Client: My target is MJ0448, an uncharacterized protein from Methanocaldococcus jannaschii: MIKILVDNTAYKKFFAQHGFSALIEINNKRILFDAGQNSITLRENLRLFNEKEGFDYIVLSHGHYDHCDGLKYVIENDLINGKVIAHKDAFLDKYAGNRYIGIDEEIKEYLLKKADLEIIEEPYKIDKDIIVSGYVPREYEYEMEEFQCIKDGKRVKDEVNDDMFLIAKGILITGCSHSGIINVVEYGKKLSEIKGVLGGFHLVGVSDNYLNRIVDYFKSQDFWIMPMHCTGFKALTKLSQLNNFVYGHVGKIIGI

My starting nanobody, numbered sequentially rather than by an antibody scheme, is: QVQLVESGGGMVQPGGSLRLSCAASGFTFSDYRMSWVRRAPGKGPEWVSTISWSGGSTSYADSVKGRFTISRDNAKNTLYLQMNSLKPEDTALYYCARDETWYESYFDYWGQGTQVTVSS

Here is the predicted structure of the unmutated complex.
């Protein structure tokens, strides 16, 4: 079962916020995929789902604040029962233009010093039904927002090599797809059969040519799509016309 | 009810300094990124600076980098902006804002602002 905990859109009683988080419950494992941007939204949406238990795994899709800083709640309430899985670049100081967009320093310090942190670059199996991608190869052209990070005291281009996804029983879950959504899905197909794709496709601000290519790509696929978070309104208006489109929001529950 | 109340503005000569304060209430201040935004006469809003919820990470517009310092005291629910080496182009109404997103420049709550005037 997959529950959408944080998204820019919410249904009825739930709280919307810029960010992403999903709870995956499979094979007696509780996995938190991203945590949104703050404690109060994650806490309140978990409460509204009547979710009280800690997490056996936490997976960070990448090191941006709107995916990670909700971990403040998780850490302060001792809800980490097992491993935190991330790519090493998730912990870089990250920027969009001049704006800091990386993980809060207190969360970074906790994860690096106190958590049972599993740093990955290659695919990582949690079990036979659950795979975390690791680094996503960039084999297809894509458009990405210009990001920067600090390496060796210098501001350099950030290719977001820490962008990762999770597959649970053929459902691909992505945070923002900063490696390009076609690269995410095509790499996912090498790791598992794909029945559905959900999360942020990061199509806000892309060219019309690229957006049309994405629409055509998904039109030809035999799995459903649930684009959310950073996908953007213009992209949603086009993707929503596809026969395999599913409307996503906080409060959504996906059976698996 | 969310409230943000700015103070500490005034008149100052070029090269001078001011410290702005923003008192926050009606929400858990330590859960939010905070920003300073300014509006010069006849202009739209301009982002100045942002601070992470713990205060450990800060960012600045190019126009103020090296001169302005953002800080916060989560125990006092207060945001600060130390402004040094002030220039006439820093003349503006300065707002304290809750900062929700980096690519849409959305600020969901604003104060009334505090006026900073830099003139000889």
């Amino acid at each position: 079962m997959i529950k959408i905990l944080v998204d820019n859109t919410a249904y009825k009683k739930f709280f919307a916020q810029h960010g992403f988080s999903a709870l995956i419950e499979i094979n007696n494992k509780r996995i938190l995929f991203d945590a949104g941007q703050n404690s109060i939204t994650l806490r309140e949406n978990l409460r509204l789902f009547n979710e009280k238990e800690g997490f056996d795994y936490i997976v960070l899709s990448h090191g941006h604040y709107d995916h990670c800083d909700g971990l403040k709640y998780v850490i302060e309430n001792d809800l980490i029962n097992g491993k935190v899985i991330a790519h090493k670049d998730a912990f870089l100081d990250k920027y969009a233009g001049n704006r800091y967009i990386g993980i809060d320093e207190e969360i970074k310090e906790y994860l690096l010093k106190k958590a049972d942190l599993e740093i990955i670059e290659e695919p990582y199996k949690i079990d036979k039904d659950i795979i975390v991608s690791g680094y996503v190869p960039r084999e297809y052209e894509y458009e990405m927002e210009e990001f920067q990070c600090i390496k060796d005291g210098k501001r350099v281009k950030d290719e977001v090599n820490d962008d990762m996804f999770l597959i649970a029983k053929g459902i691909l879950i992505t945070g923002c797809s900063h490696s390009g959504i076609i690269n995410v899905v095509e790499y996912g197909k090498k790791l598992s059969e794909i029945k559905g794709v959900l999360g942020g496709f990061h199509l806000v601000g892309v060219s019309d040519n690229y957006l049309n290519r994405i629409v055509d790509y998904f039109k030809s696929q035999d799995f459903w799509i649930m684009p959310m978070h950073c996908t953007g309104f213009k992209a949603l208006t086009k993707l929503s016309q596809l026969n395999n489109f599913v409307y996503g929001h906080v409060g959504k529950i996906i059976g698996i | 009810q969310v409230q943000l109340v700015e103070s500490g503005g005034g008149m100052v000569q070029p090269g001078g300094s001011l410290r702005l304060s923003c008192a926050a209430s009606g929400f858990t201040f330590s859960d939010y990124r905070m920003s300073w935004v300014r509006r010069a006469p006849g202009k739209g809003p301009e982002w100045v600076s942002t601070i992470s919820w713990s205060g450990g990470s800060t960012s600045y517009a190019d126009s103020v980098k090296g001169r302005f310092t953002i800080s916060r005291d989560n125990a006092k629910n207060t945001l600060y902006l130390q402004m040094n080496s002030l220039k006439p182009e820093d003349t503006a109404l300065y707002y304290c804002a809750r900062d929700e997103t980096w690519y849409e420049s959305y600020f969901d709550y604003w104060g009334q602002g505090t006026q900073v005037t830099v003139s000889s």

How does it sit?

Consultant: All structures and binding outcomes here are computed, not measured. In the binder's CDR1, Ser30 and Asp31 meet target Lys72. In CDR2, Ser52 and Ser54 hydrogen-bond to target Asp104. In CDR3, Asp99 pairs with target Arg99, while Trp102 nestles among target Tyr65, Ala96, Arg99, Ile101 and Phe147.

Client: Take T28E/S30D/W53Y/K65E/Y106G. Binder Thr28 and Tyr106 have no lasting contacts, Ser30 hydrogen-bonds to target Lys72, and Lys65 lies near target Arg155. Binder Trp53 rests against target Asp69, Lys72, Asp104, Glu106 and Ile107. Is this variant expected to bind worse?

Consultant: No, it's predicted to bind far better, and becomes the baseline. Binder Glu28 meets target Ile40 and forms a salt bridge with target Arg43, while binder Asp30 forms one with target Lys72. Binder Tyr53 keeps the old partners except target Glu106; binder Glu65 and Gly106 have no steady partners. Better charge matching may help, but no single swap can be credited.

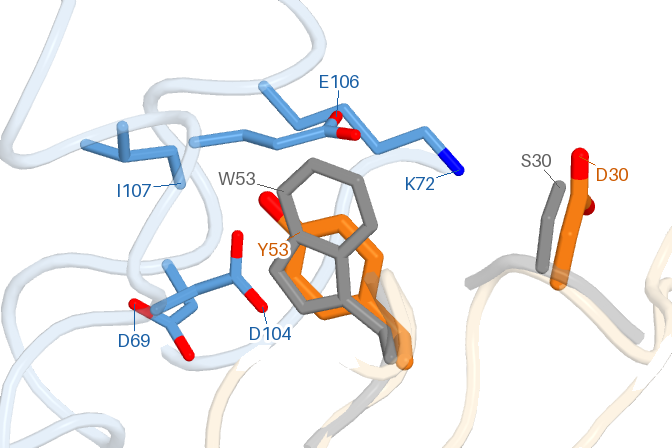
W53Y/S30D beside target Asp69, Lys72, Asp104, Glu106 and Ile107, with old side chains gray, new ones orange and target residues blue. Here and below, any dashes link polar atoms that lie close in one sampled model; the text counts only contacts that most of the models share.

Client: Binder Thr50 grazes target Arg99, and binder Tyr53 lies on the patch around target Asp104. Does T50I/Y53W make the binder stickier?

Consultant: No, probably less sticky in the prediction, so the baseline stays. Binder Ile50 presses against target Arg99, and the tryptophan regains target Glu106. These added contacts don't explain a loss.

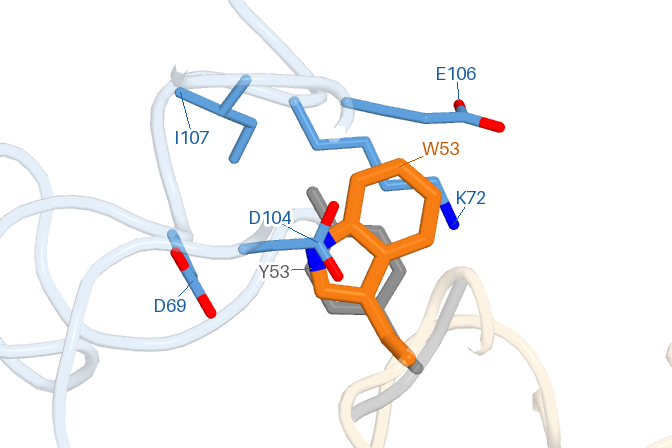
Y53W with target Asp69, Lys72, Asp104, Glu106 and Ile107.

Client: Assume Y32H/Y103H were introduced. Binder Tyr32 brushes target Asn38 and Ile40; binder Tyr103 touches target His18 and Val204 and hydrogen-bonds to target His202. Is binding predicted to drop?

Consultant: Yes, predicted to drop sharply, and neither swap is kept. The variant has no reliable placement on the target, so contacts can't tell us why, or whether one swap alone would do this.

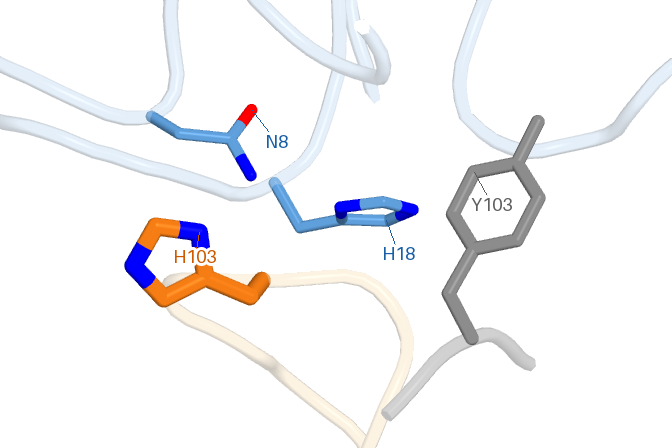
Y103H near target Asn8 and His18, with the old binder laid onto the new pose.

Client: Binder Arg33 leans on target Tyr65 and hydrogen-bonds to the backbone of target Tyr100. R33K/T50R/Y53W replaces it along with the same Thr50 and Tyr53. Is this variant going to bind worse?

Consultant: Yes, far worse by prediction, and the baseline holds. No trustworthy pose emerges. Lysine may fail to reproduce arginine's flat, hydrogen-bonding tip, and binder Arg50 might repel target Arg99, but these effects can't be separated.

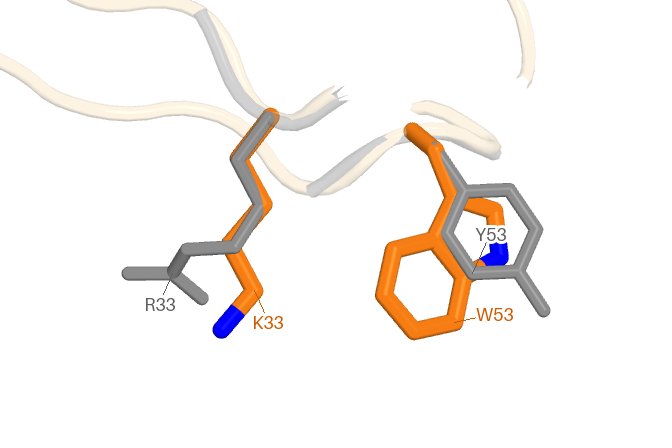
Y53W/R33K, with the old binder overlaid on the new pose.

Client: Does R33F alone, putting a ring where arginine meets target Tyr65 and Tyr100, make the binder stickier?

Consultant: No, it's predicted to be far less sticky, and is set aside. Its placement is uncertain too. Phenylalanine offers neither charge nor a side-chain hydrogen bond, which suggests that packing alone is insufficient here.

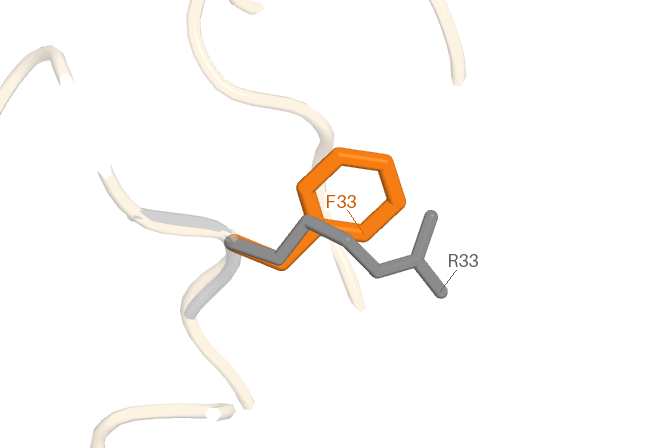
R33F, with the old binder overlaid on the new pose.

Client: Assume E28Y/T50V/Y103H were introduced. The binder's glutamate contacts target Ile40 and Arg43, its threonine skims target Arg99, and its tyrosine meets target His18, His202 and Val204. Is binding predicted to drop?

Consultant: No, it's predicted to rise, making this the baseline. Binder Tyr28 gives up the salt bridge but covers target Ile40, now joined by binder Tyr32. Binder Val50 only grazes target Arg99 and Tyr100, and binder His103 lightly touches target His18 and Glu145. Aromatic cover for the hydrophobic isoleucine is a plausible benefit, though the swaps come together.

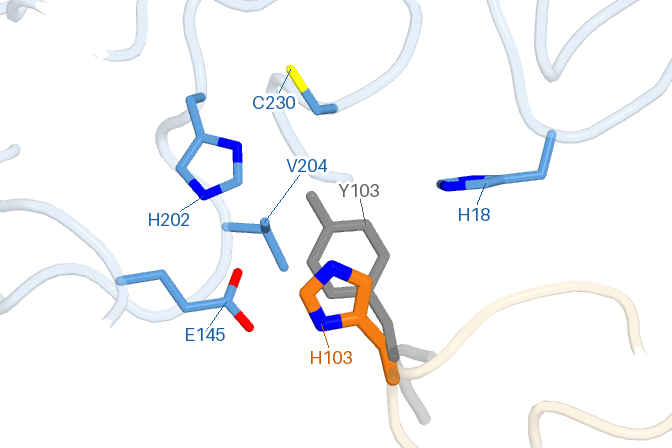
Y103H with target His18, Glu145, His202, Val204 and Cys230.

Client: Y28E/R33W/Y53W changes the binder residues on target Ile40, Tyr65 and the Asp104 patch, respectively. Is this variant going to bind worse?

Consultant: Yes, predicted binding is worse, so it isn't adopted. Binder Glu28 recovers its salt bridge, and both tryptophans hydrogen-bond to target Asp69. Binder Trp33 touches target Tyr65 and Tyr100 but lacks arginine's backbone bond, and binder Glu100 loses its own bond to target Tyr65. Those losses may contribute.

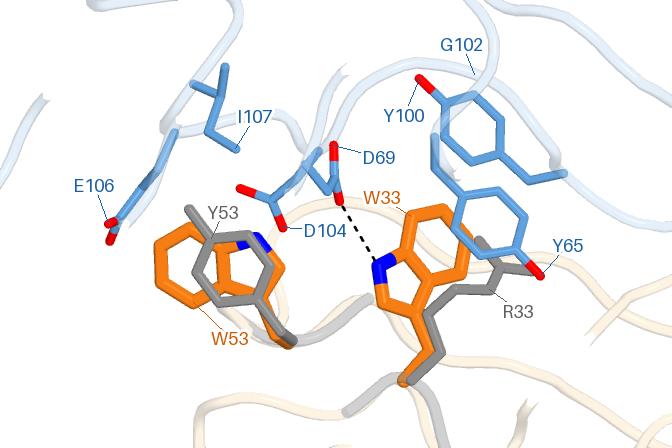
Y53W/R33W with target Tyr65, Asp69, Tyr100, Asp104 and Glu106.

Client: Y28E/Y53W/T58F replaces the same two tyrosines plus binder Thr58, which just reaches target Tyr100. Does it make the binder stickier?

Consultant: No, the prediction is probably less sticky, leaving the baseline unchanged. Binder Glu28 pairs with target Arg43 but leaves target Ile40, the tryptophan adds target Glu106, and binder Phe58 stays marginal. Uncovering the isoleucine might cost something.

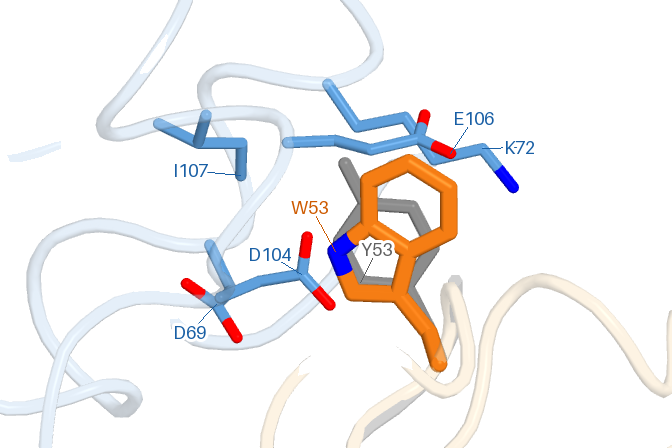
Y53W among target Asp69, Lys72, Asp104, Glu106 and Ile107.

Client: Assume T101V/H103Y were introduced. Binder Thr101 hydrogen-bonds to target His18 and, through its backbone, target Arg99; binder His103 brushes target His18 and Glu145. Is binding predicted to drop?

Consultant: No, predicted to stay level, and the baseline stands. Binder Val101 settles against target Tyr65, Arg99 and Ile101, while binder Tyr103 finds no steady partner. New packing may offset the lost hydrogen bonds.

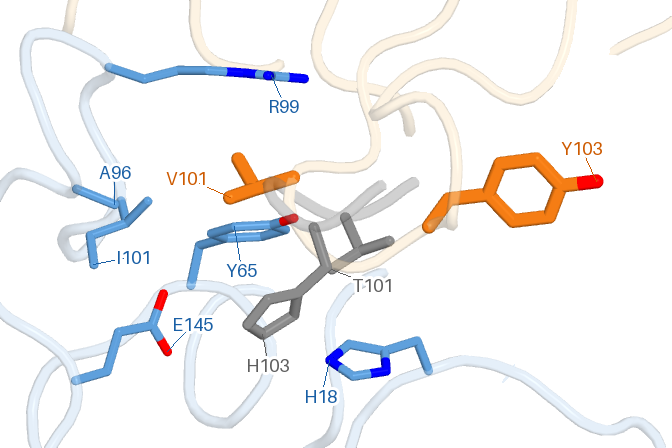
T101V/H103Y with target His18, Tyr65, Arg99, Ile101 and Glu145.

Client: Binder Glu65, in the framework, has no lasting target contact. Is the E65Y variant going to bind worse?

Consultant: No, slightly better as modelled, and it becomes the baseline. The tyrosine has no steady partner either, so contacts leave this small gain unexplained.

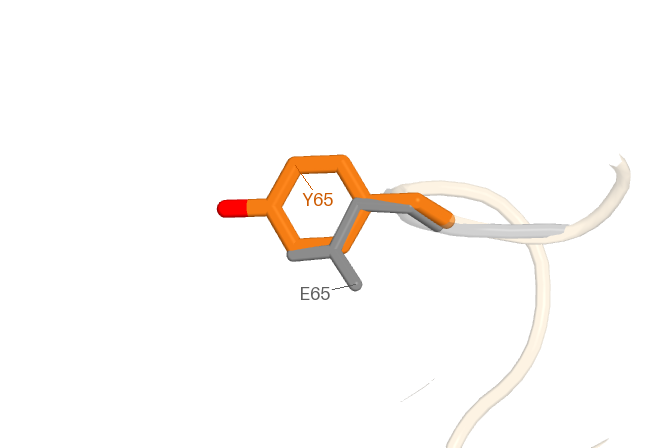
E65Y, with no target residue near enough to draw.

Client: Does Y53W/T101S make the binder stickier? The tyrosine occupies the target's Asp104 patch, and the threonine bonds to target His18 and Arg99.

Consultant: No, it's computed to be about equally sticky, and isn't carried forward. The tryptophan reaches target Glu106. Binder Ser101 keeps its backbone bond and still touches target His18 without hydrogen-bonding to it, suggesting that the histidine bond is dispensable.

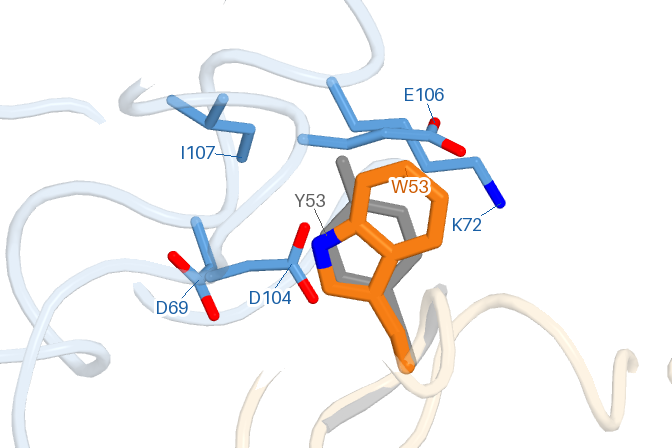
Y53W beside target Asp69, Lys72, Asp104, Glu106 and Ile107.

Client: Assume Y28E/Y53W/T58F were introduced on this newer baseline, again replacing residues by target Ile40, Asp104 and Tyr100. Is binding predicted to drop?

Consultant: No, predicted to stay level, so the baseline remains. This time binder Glu28 holds both target Ile40 and Arg43, and binder Asp31 gains hydrogen bonds to target Ser39. These may compensate for binder Asp31 and Tyr32 slipping off the isoleucine.

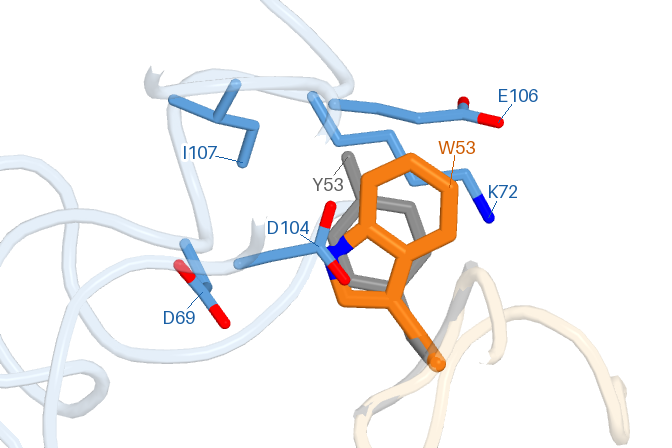
Y53W facing target Asp69, Lys72, Asp104, Glu106 and Ile107.

Client: Binder Tyr53 touches target Asp69, Lys72, Asp104 and Ile107. Is Y53W by itself going to bind worse?

Consultant: No, about equally in the prediction, and tyrosine stays. Tryptophan adds target Glu106 to no evident benefit, so either ring seems to cover this patch adequately.

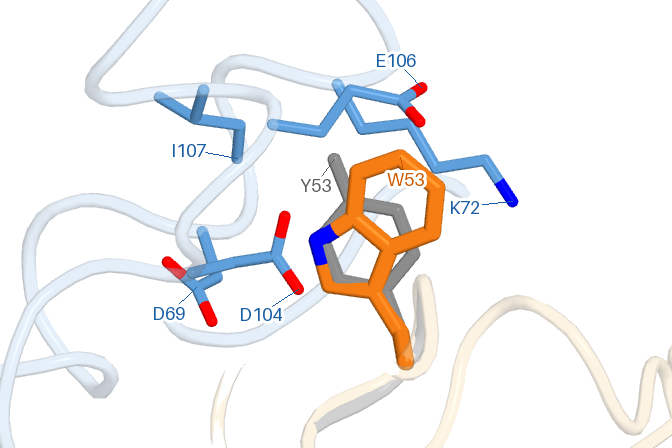
Y53W against target Asp69, Lys72, Asp104, Glu106 and Ile107.

Client: Binder Tyr32 rests on target Ile40. Does Y32H make the binder stickier?

Consultant: No, it's expected to be about equally sticky, and isn't kept. Binder His32 only skims target Asn38 and Ile40. Histidines at binder positions 32 and 103 are therefore tolerated together here, despite their earlier steep predicted loss. Perhaps binder Tyr28 compensates, but that isn't isolated.

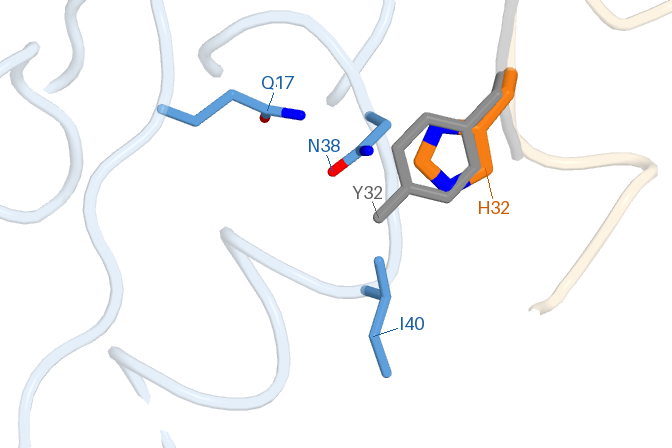
Y32H with target Gln17, Asn38 and Ile40.

Client: Which design comes out best overall?

Consultant: The one carrying T28Y/S30D/T50V/W53Y/K65Y/Y103H/Y106G, confidently placed and predicted to bind far better than the start: QVQLVESGGGMVQPGGSLRLSCAASGFYFDDYRMSWVRRAPGKGPEWVSVISYSGGSTSYADSVYGRFTISRDNAKNTLYLQMNSLKPEDTALYYCARDETWHESGFDYWGQGTQVTVSS

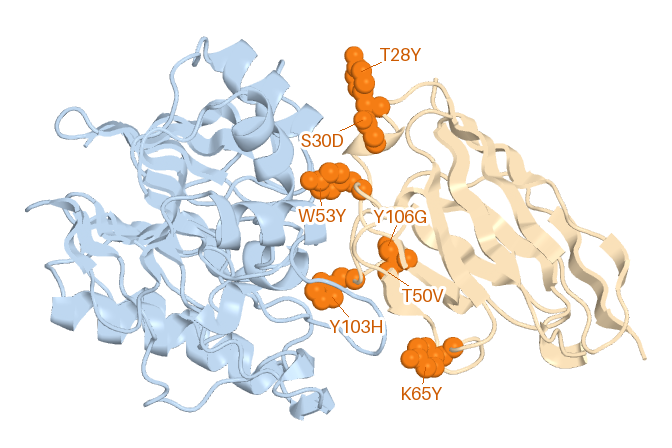
The final complex, with the target pale blue, the binder pale orange and side chains that differ from the start as orange spheres.

Client: What does this target want from a binder?

Consultant: The predictions favor aspartates at binder positions 30 and 31 facing target Lys72, either tyrosine or tryptophan at 53, and, more tentatively, tyrosine at 28 over target Ile40. They favor keeping binder Arg33, with its packing and its bond to the target backbone: every variant replacing it fares worse.

The modelled interface also rests on binder Ser52 and Ser54 bonding to target Asp104, binder Asp99 pairing with target Arg99, and the broad ring of binder Trp102, though none is varied. The predictions discourage phenylalanine at binder position 33 and, less certainly, bulk or positive charge at 50. They give no reason to enlarge a side chain merely to add contacts.